Redesigning a minibinder for a radical SAM protein

The target is a radical SAM protein from Turicimonas muris, or possibly one domain of it: LENLLKKRIGLIDGVVFSGGEPLTDPALYEAVQTAKKLGYKIGLHTAGMYPHQLREILPFLDWVGLDIKAPLLERDLYEKVVGKRVHIEKVEESLDDLLESGIPFEVRTTAHPDYLSEEQLLALAMQLKERGVREYALQIYREPPMHTQEHPLPRVGSDYPSNEVLKQLESSFDKFTLRRP

The starting minibinder is: QRRSIEDAPAYEVEDPDTGRRVLVVRDYAALEDEDSIALVYTPEELAALDAAAQEEVDTVRNFFRNQ

Predicted complex (target, then binder):
Amino acid sequence: LENLLKKRIGLIDGVVFSGGEPLTDPALYEAVQTAKKLGYKIGLHTAGMYPHQLREILPFLDWVGLDIKAPLLERDLYEKVVGKRVHIEKVEESLDDLLESGIPFEVRTTAHPDYLSEEQLLALAMQLKERGVREYALQIYREPPMHTQEHPLPRVGSDYPSNEVLKQLESSFDKFTLRRP
Amino acid sequence: QRRSIEDAPAYEVEDPDTGRRVLVVRDYAALEDEDSIALVYTPEELAALDAAAQEEVDTVRNFFRNQ
Repeated sequence: LENLLKKRIGLIDGVVFSGGEPLTDPALYEAVQTAKKLGYKIGLHTAGMYPHQLREILPFLDWVGLDIKAPLLERDLYEKVVGKRVHIEKVEESLDDLLESGIPFEVRTTAHPDYLSEEQLLALAMQLKERGVREYALQIYREPPMHTQEHPLPRVGSDYPSNEVLKQLESSFDKFTLRRP
Repeated sequence: QRRSIEDAPAYEVEDPDTGRRVLVVRDYAALEDEDSIALVYTPEELAALDAAAQEEVDTVRNFFRNQ
């Protein structure tokens, strides 16, 4: 990675660490430090399940996208959406660490009506607002490309979420973004 | 058709408003040489791709907004 980043000096301004949860990669810390020493701005996408690892790199981050999958009080739903066991308290810890850090970040939720009712979307939004989240994005589920191994859900209709719910989400945050397929 | 953004271990995104570029890294082990980097995508090319690509465009735009 270092040699590749050195060759791109003057061509790119930043590096975003993404993929299947960057905080699980033991090489992330060194990669972040290397990119920072080369003068890059550093972004991170994370599901927030590794707060200890997040804290180690937090001083180097310029922006974070934090995925929160379901209302934080609904453990069974959260695990259903993720497809595995989840220690939600770790997600809450990561959120609190980001809120205290002063680093710009956006919380994002991918929504499908089979998993998240409109009432659950509003409950999640209230939880995030009460904790002090200022920027929120709702990302409407899109079918994965055919080459992936994921089990696809039905396409989401234009009536989810309702315009009434969208207006409430817009009013709840300083910045609200809707991403539709 | 060009290679899917979902297949690339890394790719570059250019913000058309500022001309700034960001490298998005998905798989560190696959980044052993420059041939591992897929393509530089325009926002128009990314808008024709899946929701993950739309998120990456927004990431580039948010990434350089410090205020």

All structures and binding outcomes here are computed predictions, not measurements.

The first candidate makes two changes to the binder, E34D and E56Q. Loop residue E34 forms salt bridges with the target's K7 and R8, while E56, in the second helix, grazes target S18 and H45. The predicted verdict on binding is steady, so the starting design remains the parent, the best design so far. The shorter D34 loses both bridges and Q56 still only grazes the target, suggesting that those bridges contribute little.

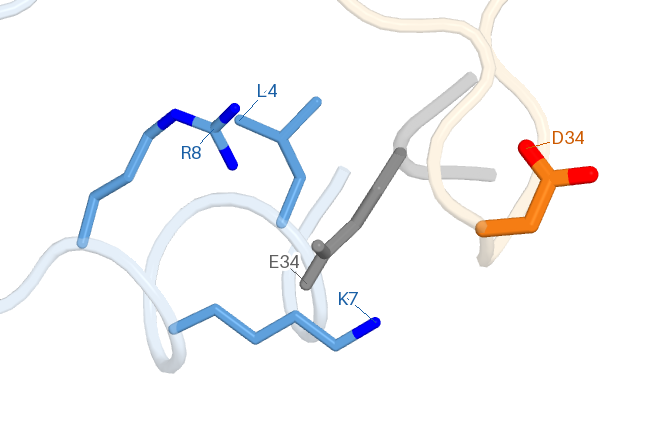
E34D near target L4, K7 and R8, with the old side chain gray, the new one orange and target residues blue. The close-ups each come from a single predicted structure, whose polar contacts are dashed; the description keeps to bonds found in a majority of the models.

Next come L23M and N66K. L23, on the binder's second strand, touches target I12 and pairs its backbone with target G14 and V16. Loop residue N66 has no lasting contact. Predicted binding holds, and the parent stays. M23 keeps the pairing and adds target L5, while K66 reaches target P104 and forms a salt bridge with E135. Extra contacts do not necessarily make a better design.

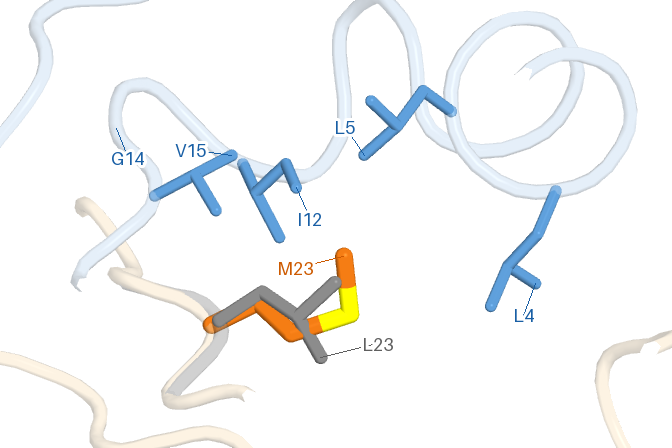
L23M with target L4, L5, I12, G14 and V15.

Another candidate combines A48E, D50S and F63M. A48, in the first helix, has no stable contact, loop residue D50 brushes target R142 and P145, and F63, in the second helix, rests on target G14 and K41. Modelled engagement improves, making this the new parent. E48 and S50 do little at the interface, but M63 adds target V16, I42 and G43. Flexible methionine may fit these strands better than a rigid ring, though its effect is not isolated.

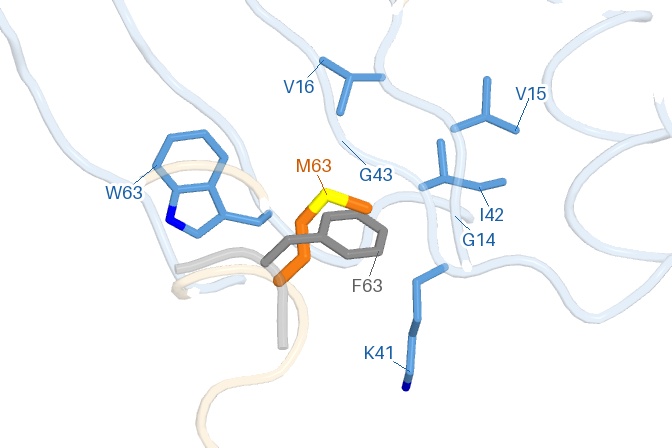
F63M among target G14, V16, K41, I42, G43 and W63.

Y28L, S50T and T59I follow. Loop residue Y28 touches target L1 and D25, and S50 skims target R142. T59, in the second helix, lies against target V16 and W63 and hydrogen bonds to H45. The computed interface is likely on a par with the parent's, which stays. Binder L28 adds target A27 and A31, T50 stays peripheral, and I59 gives up the hydrogen bond and the W63 contact. A gain and a loss may be cancelling.

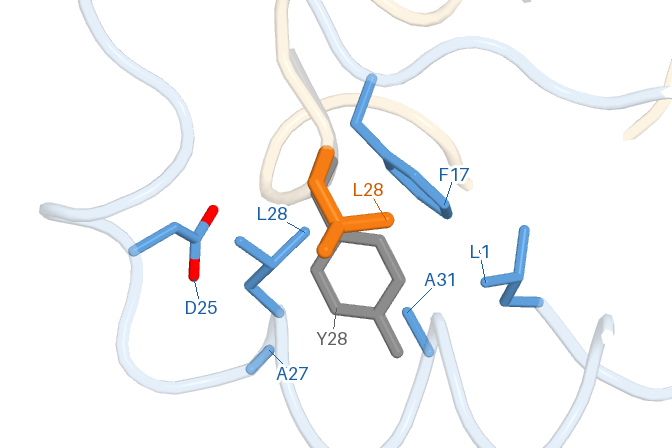
Binder Y28L with target L1, F17, D25, A27, L28 and A31.

The next changes are R21A, A29M and N62H. R21, on the second strand, touches target I12 and makes backbone bonds to D13 and G14. Loop residue A29 has no regular partner, and N62, in the second helix, meets target W63 and hydrogen bonds to K175. This candidate is predicted to bind far worse than the parent and is dropped. A21 keeps its contacts and M29 gains none, but H62 loses its hydrogen bond, as does binder T59 with target H45. Those polar losses may contribute.

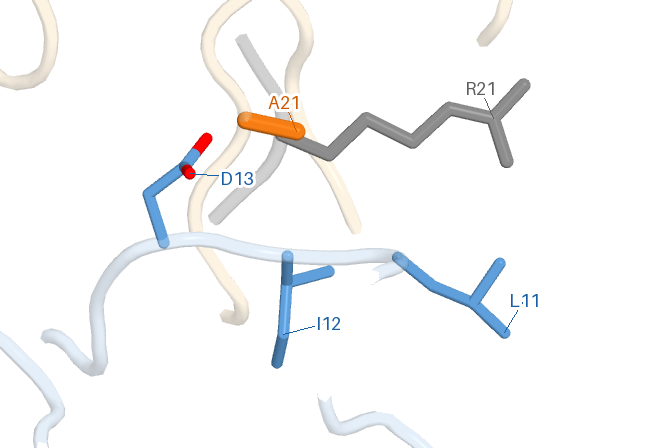
R21A beside target L11, I12 and D13.

R20P, R21L and R26H alter the second strand and the loop after it. R20 leans on target D13, R21 pairs with target D13 and G14, and R26 touches target G19. The predicted verdict is much worse binding, and the parent stays. No reliable bound arrangement emerges, so there are no new contacts to read. Proline is a plausible cause, since it restricts the backbone and lacks the amide hydrogen that strands use for pairing.

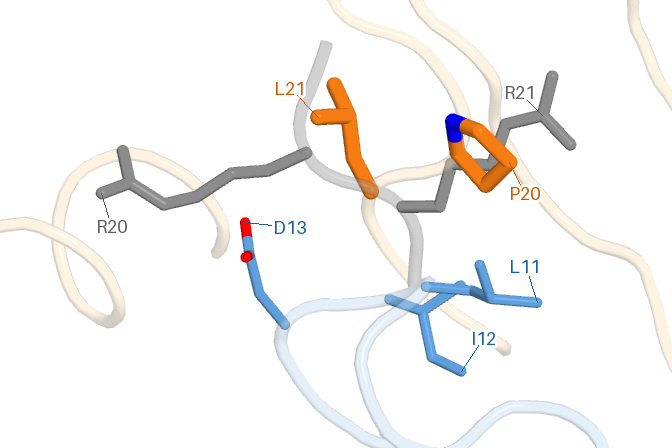
R21L and R20P with target L11, I12 and D13.

Then come L23F, E32D and F64L. L23 sits against target I12, loop residue E32 has no persistent contact, and F64, in the second helix, rests on target D13 and K41. Predicted binding worsens, so none is kept. F23 adds target L1 and L5, D32 stays free, and L64 loses K41. Binder R21 also loses hydrogen bonds, and R65 its salt bridge to target E135. Either more bulk at 23 or less at 64 could be unsettling the fit.

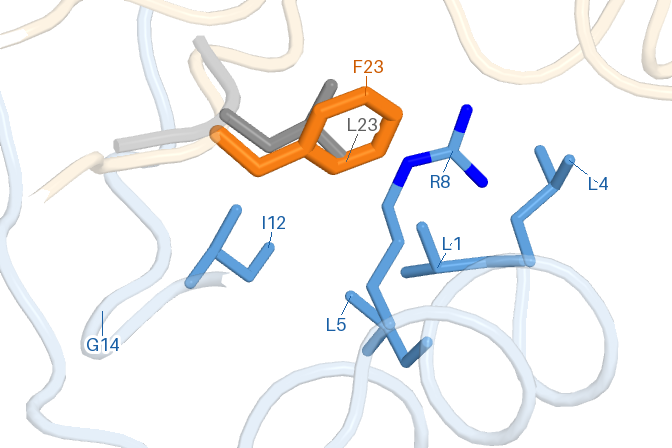
L23F with target L1, L4, L5, R8, I12 and G14.

A52E changes a single loop residue that has no lasting contact with the target. Modelled engagement is comparable to the parent's, and the change is left behind. E52 finds no partner either, which probably explains why the added charge is tolerated.

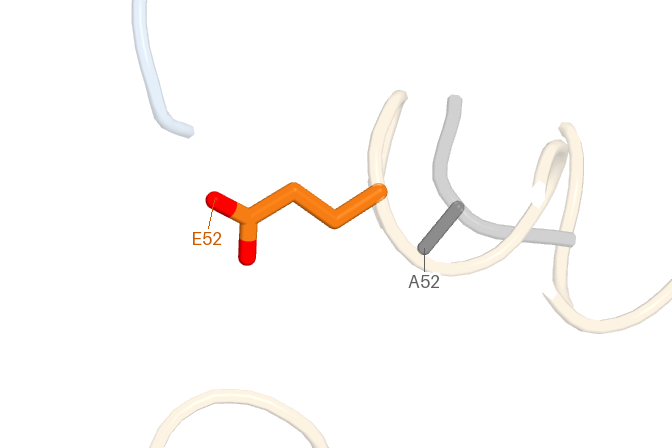
A52E, with no target residue close enough to draw.

The following candidate carries V22A, N62V and R65Q. V22, on the second strand, covers target G14, V15 and V16. N62 hydrogen bonds to target K175, while loop residue R65 sits near that lysine and forms a salt bridge with target E135. The computed interface is likely worse, so the parent remains. A22 reaches only G14, V62 keeps only target W63, and Q65 disengages. Each change removes an interaction, and any could contribute.

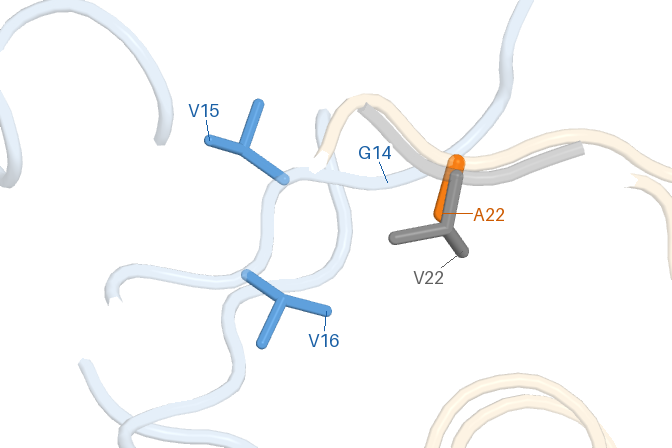
V22A against target G14, V15 and V16.

R26L, L31Y and A51I all fall in binder loops. R26 touches target G19, L31 lies on target L4, and A51 grazes target R142. The candidate is expected to bind worse than the parent and is set aside. L26 adds target S18, I51 has no stable contact, and Y31 switches to target L1, which binder Y28 loses. The two tyrosines might compete for space, but the contacts give no clear explanation.

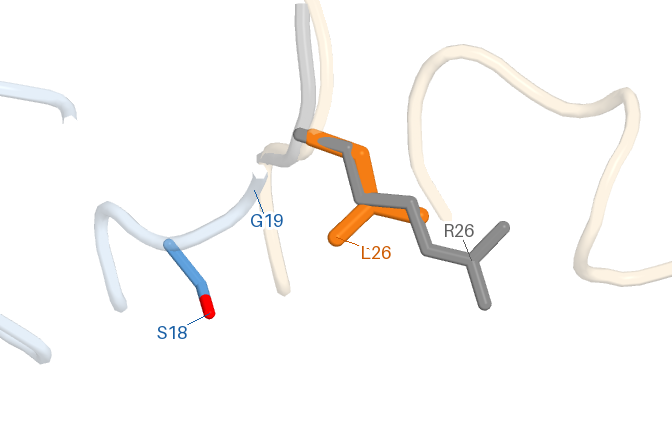
R26L next to target S18 and G19.

L23I changes only the strand leucine that touches target I12 and pairs with G14 and V16. The verdict is weaker predicted binding, and leucine stays. I23 keeps those contacts and adds target L4 and V15, while binder V22 loses V15. Isoleucine branches close to the backbone and may disturb its neighbor's packing. Unbranched methionine, by comparison, appears tolerated alongside N66K.

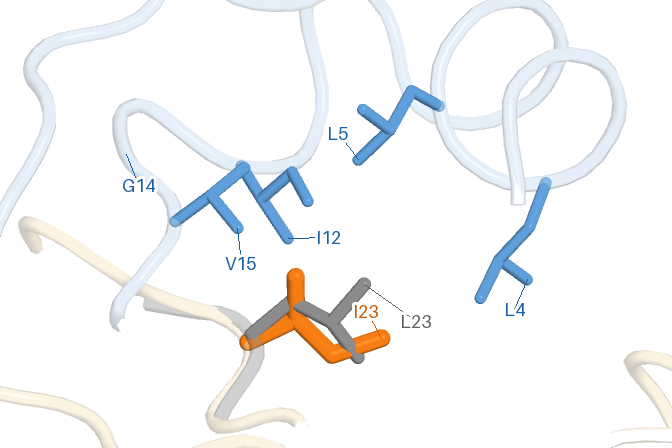
L23I with target L4, L5, I12, G14 and V15.

F64A removes the ring that the binder's second helix lays against target D13 and K41. Predicted binding worsens sharply, so the parent stays. A64 has no lasting contact, binder R21 loses hydrogen bonds to target D13 and G14, and binder Y28 leaves target L1. The same R21 bonds disappear in the candidate containing F64L, suggesting that the ring also braces the neighboring strand pairing.

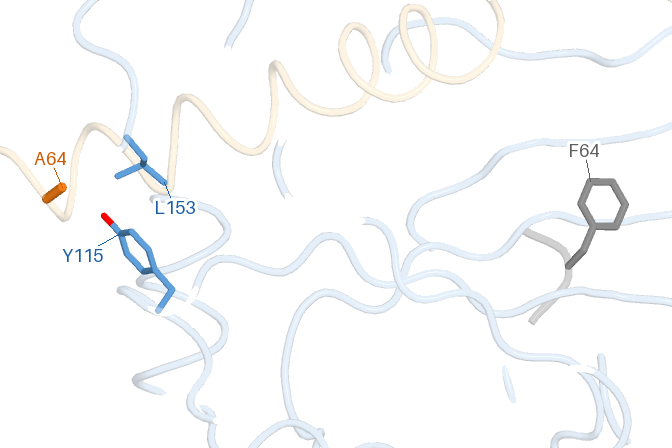
F64A, with the old binder laid onto the new pose and target Y115 and L153 drawn.

Next are R21L, D58L and Q67L. R21 pairs with target D13 and G14, D58 in the second helix forms a salt bridge with target R179, and terminal Q67 touches target K41. Modelled engagement falls, and the changes are discarded. L21 loses the G14 pairing, L58 only brushes R179, and L67 keeps K41. Binder E55 also loses its bridge to target R108. Poorer charge matching may matter, though every candidate replacing R21 has fared worse too.

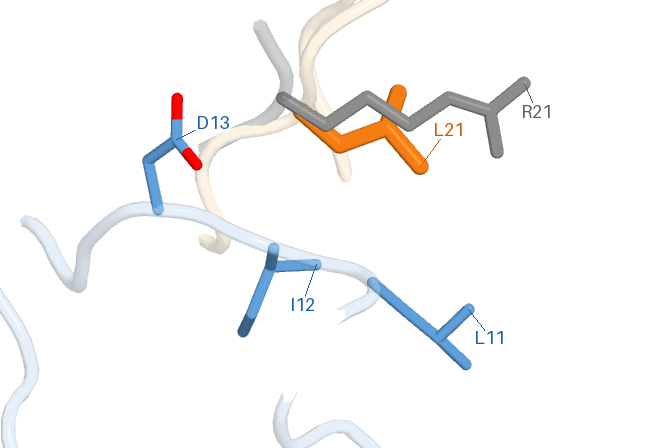
R21L alongside target L11, I12 and D13.

E56I replaces a glutamate in the second helix that only just reaches target H45. The computed interface is likely better than the parent's, and this candidate takes its place. I56 now packs against H45. Glutamine here, tried with E34D, left that contact marginal, so the benefit probably comes from hydrophobic packing more than from removing a charge.

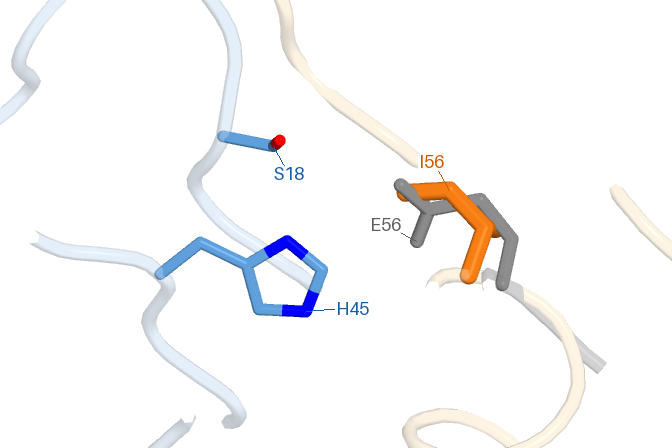
E56I near target S18 and H45.

S36D, A47E and A52E add acidic side chains. Loop residues S36 and A52 have no regular partners, while A47, in the first helix, hydrogen bonds through its backbone to target R142. This candidate is predicted to bind better and becomes the parent. E47 keeps that bond and adds a salt bridge to R142, while D36 and E52 remain free. The bridge is a plausible cause but is not isolated, and binder E34 also gains contacts with target L4 and R8.

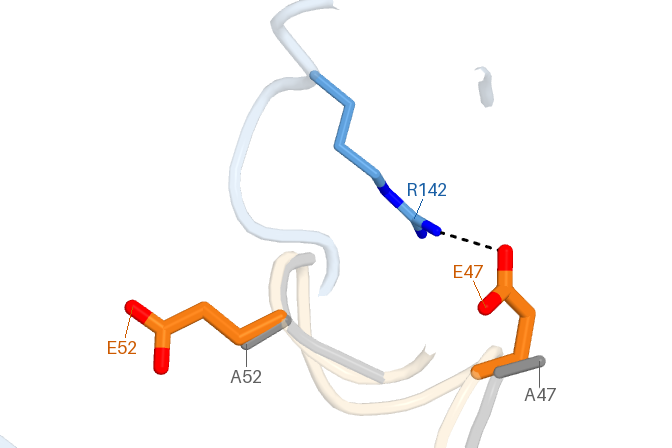
A47E and A52E with target R142.

Y28L and S50T now return without T59I. Y28 touches target L1, D25, A27 and A31, and S50 skims target R142 and P145. The predicted verdict is improved binding, and both carry forward. Binder L28 adds the target's own L28, T50 stays marginal, and binder N62 regains its hydrogen bond to target K175. Leucine may suit this largely hydrophobic patch. T59I could have masked the pair's benefit earlier, although the parent has changed since.

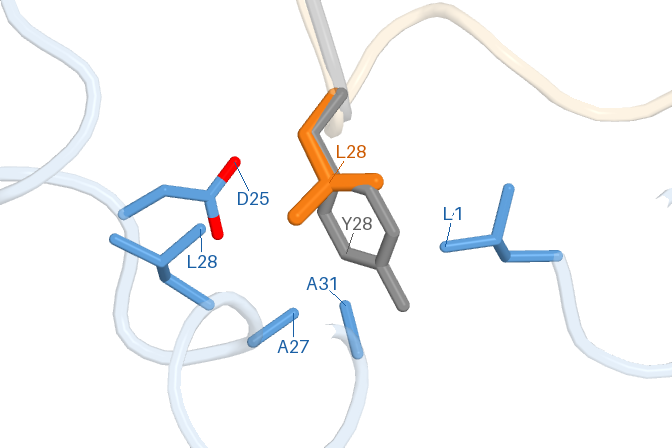
Binder Y28L among target L1, D25, A27, L28 and A31.

Q54P changes a second-helix residue that lies against target R179 and hydrogen bonds to the backbone of R180. Predicted binding holds, and the parent stays. P54 keeps R179 but loses the hydrogen bond, and binder E55 loses packing against target Q139 and R179. These contacts seem dispensable, and proline is often tolerated near the start of a helix.

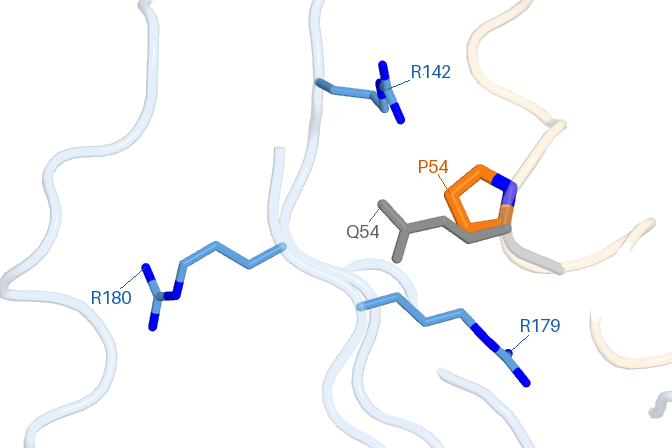
Q54P with target R142, R179 and R180.

The best design carries Y28L, S36D, A47E, A48E, D50T, A52E, E56I and F63M. It has a confidently modelled interface and is predicted to bind far better than the start: QRRSIEDAPAYEVEDPDTGRRVLVVRDLAALEDEDDIALVYTPEELEELTAEAQEIVDTVRNMFRNQ

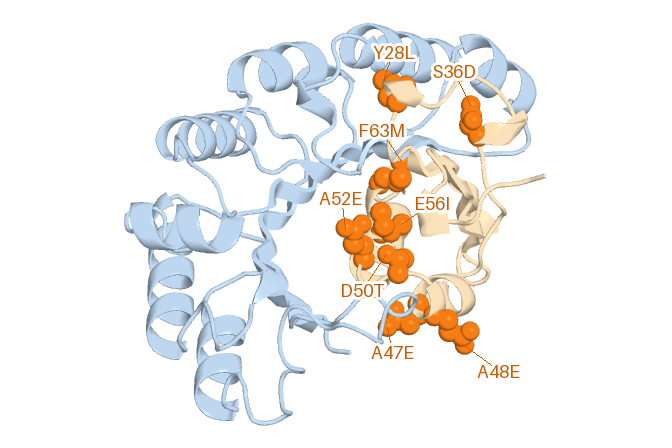
The final complex, with the target pale blue, the binder pale orange and side chains that differ from the start as orange spheres.

For this target, the predictions favor a binder strand, positions 21 to 25, that pairs backbone to backbone with target D13 through S18. They favor keeping R21, V22 and L23, and they argue against isoleucine at 23 and, less certainly, proline at 20. In the following loop, leucine at 28 appears to suit the patch around target A27, L28 and A31.

On the binder's second helix, the clearest predicted preferences are isoleucine at 56, against target H45, and phenylalanine at 64, against target D13 and K41. Grouped changes also point to flexible methionine at 63 and to hydrogen-bonding T59 and N62. Acidic side chains at binder 47, 55 and 58 complement target R142, R108 and R179. The predictions favor leaving those polar partnerships intact, avoiding smaller side chains at 22 and especially 64, and adding hydrophobic contact where it fits the existing packing.